Mutating a minibinder against an ECF sigma factor from Demequina

The target was an RNA polymerase sigma-70 factor of the ECF subfamily from Demequina, or possibly one domain of it.

Target sequence: MTLGPAFDSVLTAARSGEEWAWTALYLDLAGPVRGYLAGRGSPEPEDEASETFLHVARGIGRFTGTERDFRAWVFSIAHRRMVDAHRRARVRPVAAAGSSDEVSASELAPSAEQQVLLRYGLEGARELLAGLSEDQRQILLLRVVGELSVRETAAVIGKSESAVKVAQHRAIQALRRAAQRQHSRPGGPV

Starting binder sequence: MSEEEKTREEDKKYLKAYRKIKAKLEAFLKKHEKEEGFTPKQINALKFIIGILKKLIKELENQL

Co-folded model of the target and the binder:
């Protein structure tokens, strides 16, 4: 979903502190941001999405650009938060996990069909995504869930466009092989 | 070959690869959809990957 022709007026109102404008920005991007965070392994995607938008609020006065630039900027913040979270997890391993809050997050979808597919797809693919390298996972999620271009994705993660294309292709191949292994026994045709 | 031609040829190779992978996964899903024992998780994982490929293919088709 996009705000389209309304984006410039919404951005101006948000900078002025108007709550309706912040609500519009949040409803537009919160679903995709939660999907990205969940795909990156956040145990609390809704809380991390809220933190992402708090950082957006702190920086929106200095933001310039198109709606596409704004989307990429929001995802760059979410990306940085997951990079930092992964660094902390390597130092402090998670001891136990409760996952009872996933149902409430699903009620914020732009459409019921889109939310159901996103929820089941991400949940059903979690083990597959865990088998990817960090670069492969973050690139795939930014490209598909974030809807960022190759160029925008390259800028967010600090790699070349060619590196993004290669990693994306390798991620797709790895996902295909893993999904077929989950269903097929070893030695079966693929 | 110019840089633009190299990029276009590279993208054609990715488009061909993604179409082939998508077709294989769709055939696999269709073959096994009617078999009892498929879990919703397994079906959703295949549909998720197919959905990714549809999006990537559409984007490359628009560029070429």
């Amino acid at each position: 979903m996009t705000l389209g022709p309304a984006f410039d007026s919404v951005l101006t109102a948000a900078r002025s502190g108007e709550e309706w404008a912040w609500t519009a920005l949040y409803l537009d991007l919160a679903g995709p941001v939660r999907g990205y965070l969940a795909g990156r392994g956040s145990p609390e995607p809704e809380d991390e999405a809220s933190e992402t938008f708090l950082h957006v609020a702190r920086g929106i006065g200095r933001f310039t650009g198109t709606e596409r630039d704004f989307r990429a900027w929001v995802f760059s913040i979410a990306h940085r938060r997951m990079v930092d979270a992964h660094r902390r997890a390597r130092v402090r391993p998670v001891a136990a996990a409760g996952s009872s809050d996933e149902v409430s997050a699903s009620e914020l979808a732009p459409s019921a069909e889109q939310q159901v597919l996103l929820r089941y797809g991400l949940e059903g693919a979690r083990e597959l995504l865990a088998g990817l390298s960090e670069d492969q996972r973050q690139i795939l999620l930014l490209r598909v869930v974030g809807e960022l271009s190759v160029r925008e994705t390259a800028a967010v993660i600090g790699k070349s466009e060619s590196a993004v294309k290669v990693a994306q292709h390798r991620a797709i191949q790895a996902l295909r092989r893993a999904a077929q292994r989950q269903h097929s026994r070893p030695g079966g045709p693929v | 070959m110019s840089e633009e031609e190299k990029t276009r040829e590279e993208d054609k190779k990715y488009l061909k690869a993604y179409r082939k992978i998508k077709a294989k996964l769709e055939a696999f899903l269709k073959k096994h959809e009617k078999e009892e024992g498929f879990t919703p998780k397994q079906i959703n994982a295949l549909k998720f990957i197919i959905g990714i490929l549809k999006k990537l293919i559409k984007e490359l088709e628009n560029q070429l």

Nothing here was measured in an experiment; all structures and binding effects were predicted by computation.

The first step, E59W, amounted to a predicted setback. It replaced an acidic side chain on the binder's second helix with a large aromatic one. Neither the starting design nor the variant could be placed reliably on the target, so no contact could account for the result. The starting sequence remained the working design, the one against which each new mutation was judged.

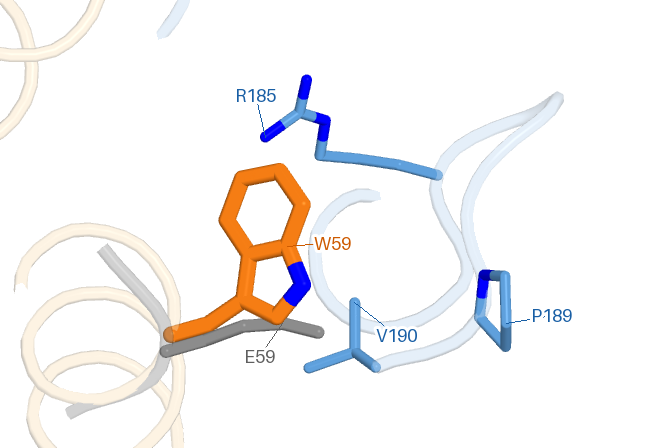
E59W near target R185, P189 and V190, with the earlier binder laid onto the new pose, the old side chain in gray, the new one in orange and target residues in blue. Each close-up shows one of several predicted models, with close polar atoms joined by dashes; the text follows the consensus of the predictions, so the two can differ.

When L56D was put into the binder, predicted affinity for the target fell. The mutation exchanged a hydrophobic leucine on the second helix for a short, charged side chain that is costly to bury and less suited to a helix. The binding mode was uncertain both before and after, which left the cause open, and the leucine was kept.

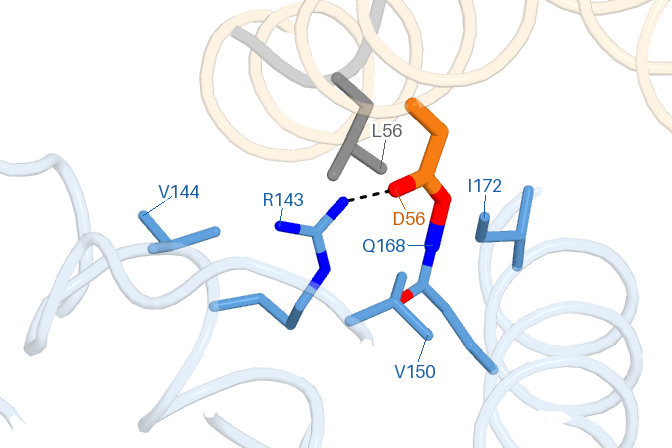
L56D with target R143, V144, Q168 and I172.

Had E59Y been adopted, the target would have been held more weakly, according to the prediction. Tyrosine, like tryptophan, removed a negative charge and added a ring, and again no dependable arrangement of the two proteins emerged. The two results suggested that an aromatic residue was a poor trade for glutamate here, without showing why.

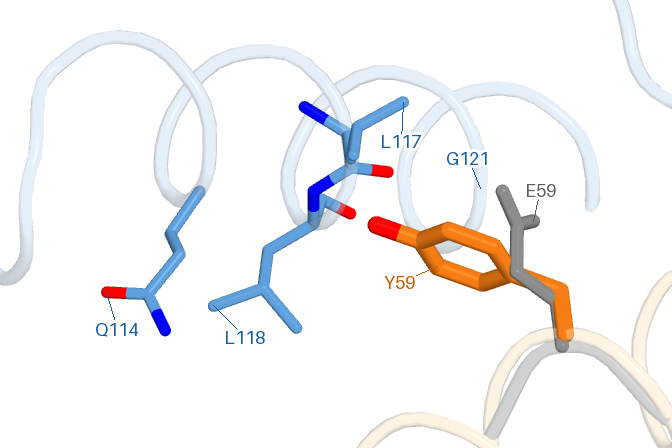
E59Y near target Q114, L117 and L118, with the earlier binder laid onto the new pose.

Variant K55R was classed as roughly affinity-preserving in the prediction. This conservative exchange on the second helix kept the positive charge while spreading it over a broader group. The binder still had no well-defined place on the target, and the working design stayed as it was.

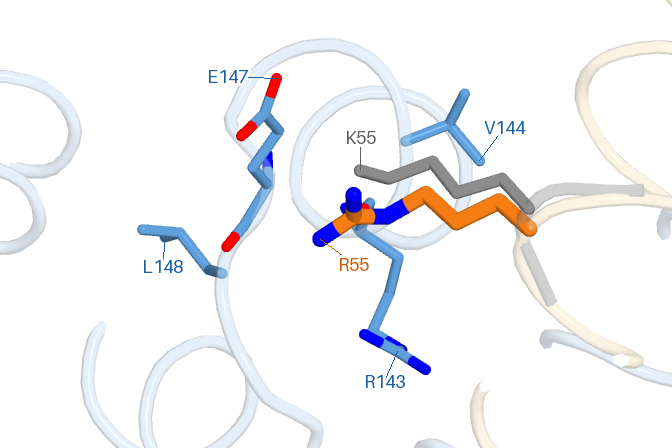
K55R with target R143, V144, E147 and L148.

With A45N, the modelled association of the binder with the target improved greatly. The alanine version had never settled into a clear binding mode, but the variant did, with N45 on the second helix resting against target L128 and forming a hydrogen bond to target Q182. Asparagine carries a polar amide on a short stem, so it can lie close to a nonpolar surface while bonding to a neighbor. Because hydrogen bonds are directional, this one plausibly helped to fix the helix in one position, which an alanine methyl group could not do. The A45N variant became the working design.

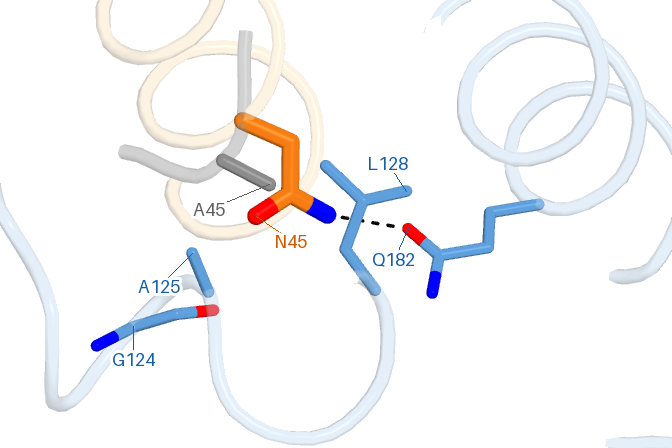
A45N with target G124, A125, L128 and Q182.

The next step, A17N, came out as a computed setback. On the binder's first helix, A17 had only grazed target H169, whereas the asparagine leaned on that histidine and formed a hydrogen bond with it. The added contacts therefore did not explain the loss. One possibility was that a bond at the edge of the interface, where water competes for the same groups, did not repay the loss of alanine's strong preference for a helix. Alanine was retained.

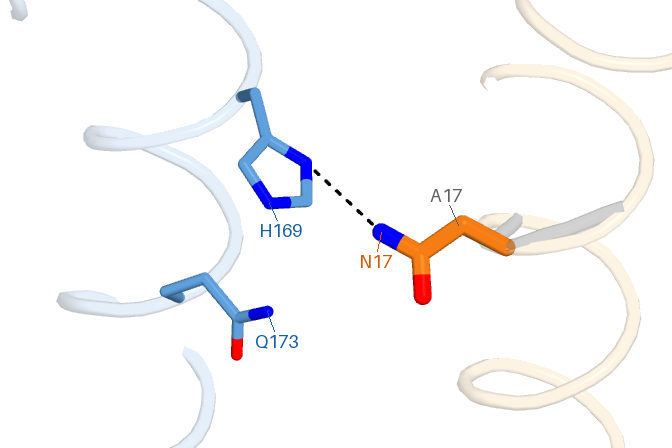
A17N with target H169 and Q173.

Putting I49Q into the binder made predicted affinity fall sharply. I49, one turn along the second helix from N45, had been seated against target L128 and L175. With glutamine there, the complex no longer had a reliable geometry at all. The likely reason was that two leucines offer an amide no hydrogen-bonding partner to replace the water it gives up on burial. The mutation was discarded.

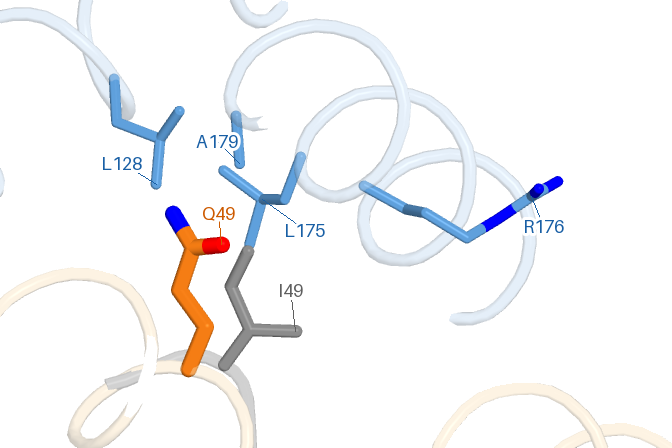
I49Q with target L128, L175 and A179, the variant laid onto the pose of the earlier design.

Had L56N been taken up, the binder would have been expected to hold the target more weakly. L56 had lain against target Q168 and I172. The asparagine formed hydrogen bonds to target R143 and Q168 but gave up the nonpolar contact with I172. Elsewhere, binder K55 came against target E147 and R143, the latter an unfavorable meeting of like charges. Binder E10 also lost its salt bridge to target K165, binder Y18 its hydrogen bond to target Q168, and binder F48 its contact with target G121. Together with the earlier aspartate, this suggested that position 56 needed hydrophobic surface more than polar bonds, and leucine stayed.

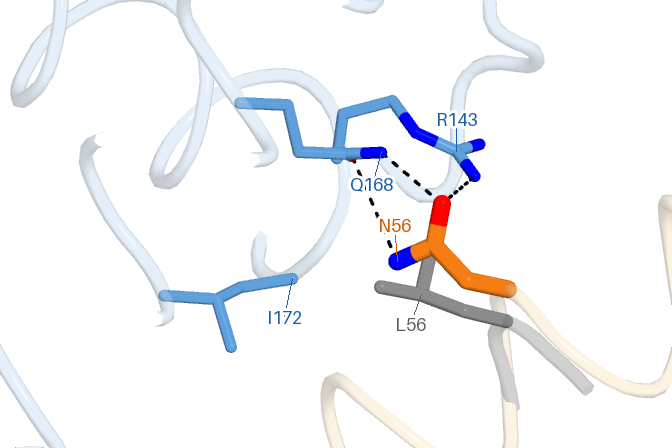
L56N with target R143, Q168 and I172.

Variant I21V was rated as strongly affinity-lowering by the calculation. I21, on the first helix, had rested on target I172. Valine, shorter by a single carbon, touched target R176 instead, and binder Q42 lost its contact with target H183. The full length of isoleucine was apparently needed to reach I172, and the flank of an arginine seemed a poor substitute for that hydrophobic partner. The working design kept I21.

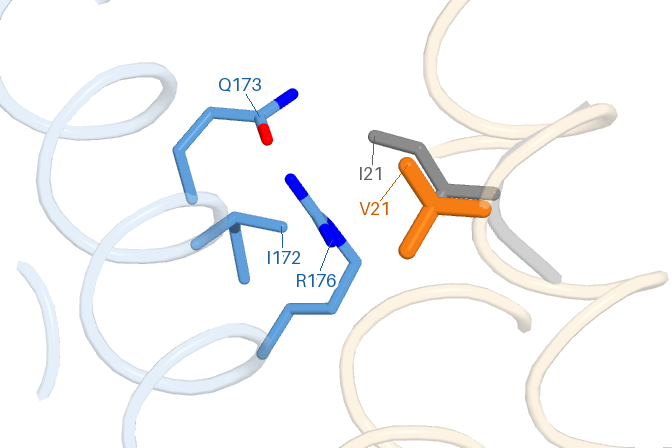
I21V with target I172, Q173 and R176.

With N45M, the predicted association deteriorated markedly. Methionine kept the contact with target L128 and also lay against target G124 and Q182, but the hydrogen bond to Q182 was gone. Binder Q42 came away from target Q182, and binder F48 from target G121. Since both the smaller alanine and the longer methionine fared far worse than asparagine, the benefit at this position probably came from a compact, well-placed amide more than from filling space. N45 was kept.

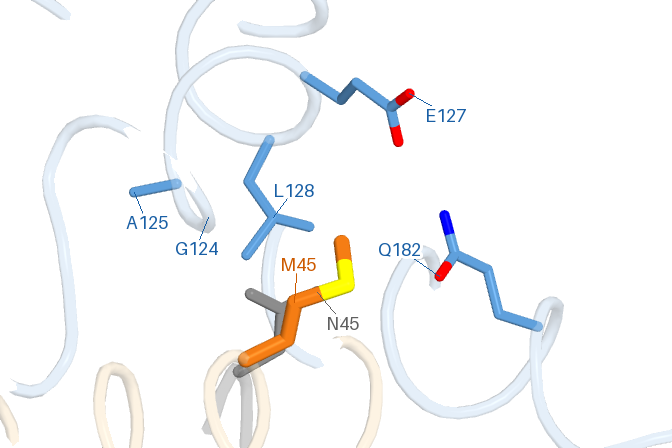
N45M with target G124, L128 and Q182.

The step to I49V was a predicted improvement. Valine stayed against target L175 but no longer reached target L128, and binder L25, on the first helix, gained a contact with target Q180. Meanwhile binder F28 and F38 left target H183, and binder Q42 lost a hydrogen bond to the backbone of target Q182. These losses made the gain hard to read from contacts alone. A smaller side chain may have let the helices settle more comfortably while keeping the nonpolar character that glutamine had lacked. The same trimming had been very costly at position 21, so its value evidently depended on the site. The working design now carried A45N/I49V.

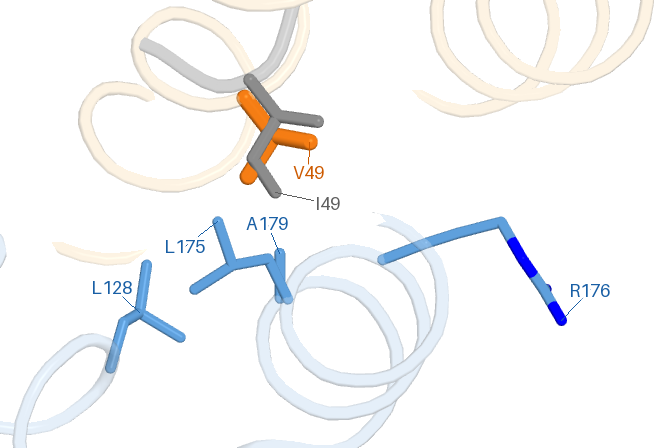
I49V with target L128, L175 and A179.

When Q42D was introduced, computed affinity dropped steeply. Q42, near the start of the second helix, had leaned on target H183, and with aspartate in its place the binder could no longer be positioned with any certainty. Aspartate is shorter than glutamine, carries a charge and cannot donate a hydrogen bond from its side chain. Any of these differences might have mattered beside target Q182 and H183, and the step did not separate them. Glutamine remained.

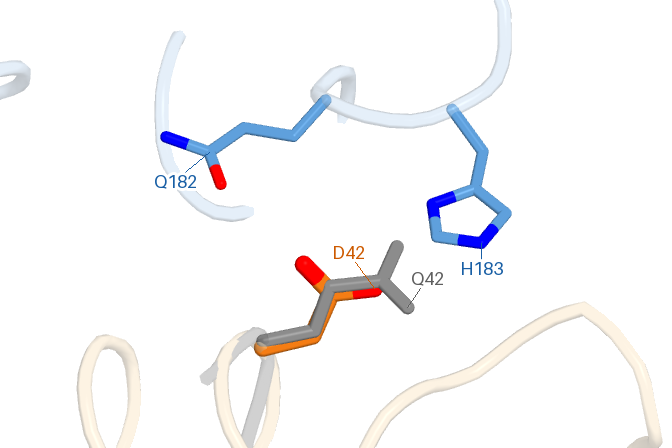
Q42D with target Q182 and H183, the variant laid onto the pose of the earlier design.

Adopting G37D would have loosened the binder's modelled hold on the target. G37, in the loop between the helices, had just brushed target H183, and the aspartate made no lasting contact. Binder F38 returned to target H183, and binder Q42 regained both its contact with target Q182 and its bond to that residue's backbone, while binder F48 lost target L122. This mixed picture did not settle the cause. Glycine can take backbone angles that strain other residues, so the loop may have depended on it, and it was left in place.

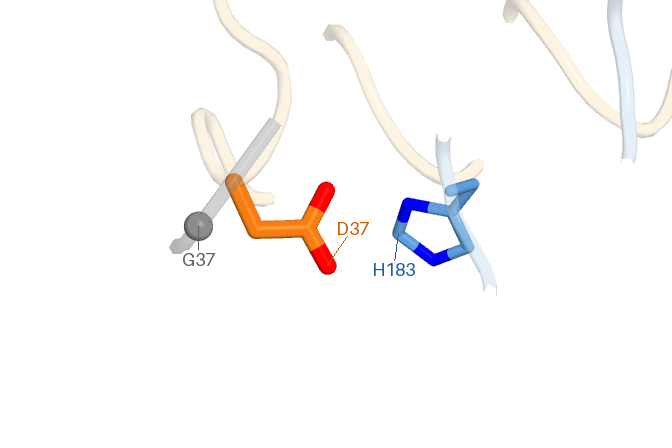
G37D with target H183.

Variant Q42L was predicted to be affinity-lowering. The leucine lay against target Q182, in place of the contact that glutamine had made with target H183. It did less harm than aspartate, but both replacements were shorter than glutamine and lacked its amide. The position thus appeared to suit a long, neutral, polar side chain, and the working design was unchanged.

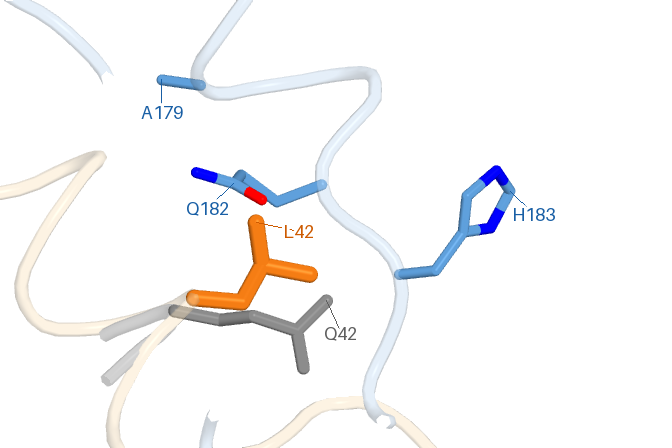
Q42L with target A179, Q182 and H183.

With I52L, the association seemed to weaken in the model. I52, on the second helix, had sat against target L140 and V144, and leucine kept both while also reaching target I172. Binder Y18 lost its own contact with I172, although binder E10, F38 and Q42 gained contacts with target K165, H183 and Q182, respectively. The contacts gave no clear reason for the decline. Leucine has the same volume as isoleucine but branches farther from the backbone, so it may have fitted less well or crowded Y18. Isoleucine was retained.

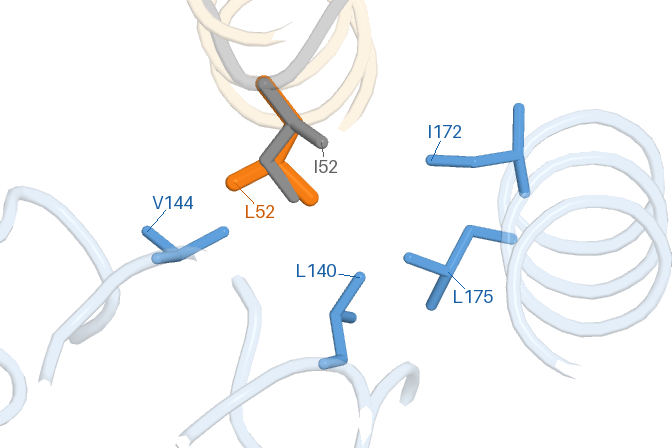
I52L with target L140, V144, I172 and L175.

The mutation L56F was a computed improvement. Phenylalanine preserved the leucine's contacts with target Q168 and I172 and extended them to target L140, R143 and V144. Binder F28 and F38 also returned to target H183, and binder Q42 recovered its hydrogen bond to the backbone of target Q182. Similar recoveries had accompanied losing mutations, so the ring itself was the likelier source of the gain. A broad aromatic face can cover hydrophobic residues and lie along the flat end of an arginine, which the small polar aspartate and asparagine could not do as well. L56F was carried forward.

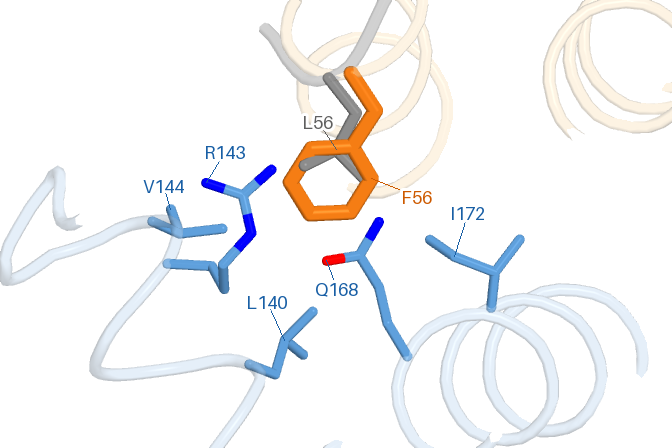
L56F with target L140, R143, V144, Q168 and I172.

The best design overall was therefore A45N/I49V/L56F. It was predicted to bind far better than the starting sequence, and its modelled interface was well defined.

Final binder sequence: MSEEEKTREEDKKYLKAYRKIKAKLEAFLKKHEKEEGFTPKQINNLKFVIGILKKFIKELENQL

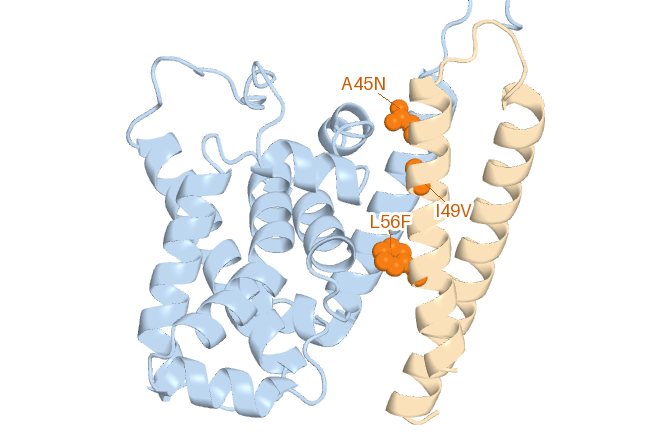
The whole final complex, with the target in pale blue, the binder in pale orange and the side chains that differ from the start as orange spheres.

The predictions favored a binder that covered the target's hydrophobic surface with closely sized nonpolar side chains. On the second helix, this meant a small branched residue at 49 against target L175, isoleucine at 52 against target L140, V144 and I172, and an aromatic ring at 56 spanning those same residues along with target R143 and Q168. On the first helix, it meant a full-length isoleucine at 21 reaching target I172. Binder Y14, Y18, L25, F28, F38, L46, F48 and L53 added further packing, though none was tested by mutation.

The favored polar anchors were neutral amides, with asparagine at 45 bonded to the target's Q182 and glutamine at 42 bonded to that residue's backbone beside target H183. Salt bridges bordered the final interface, joining binder E10 and D11 to target K165, binder K41 to target E127, and binder E59 to target R143. Of these binder residues only E59 was varied, and only before a clear binding mode existed.

The predictions argued against polar side chains at 49 and 56, shortening at 21, loss of the amides at 42 and 45, and aromatic residues at 59. They also preferred alanine to asparagine at 17, glycine to aspartate at 37, and isoleucine to leucine at 52. An extra hydrogen bond or a wider spread of contacts was not enough on its own, and the favored side chains were those whose size, shape and polarity matched the patch of target beneath them.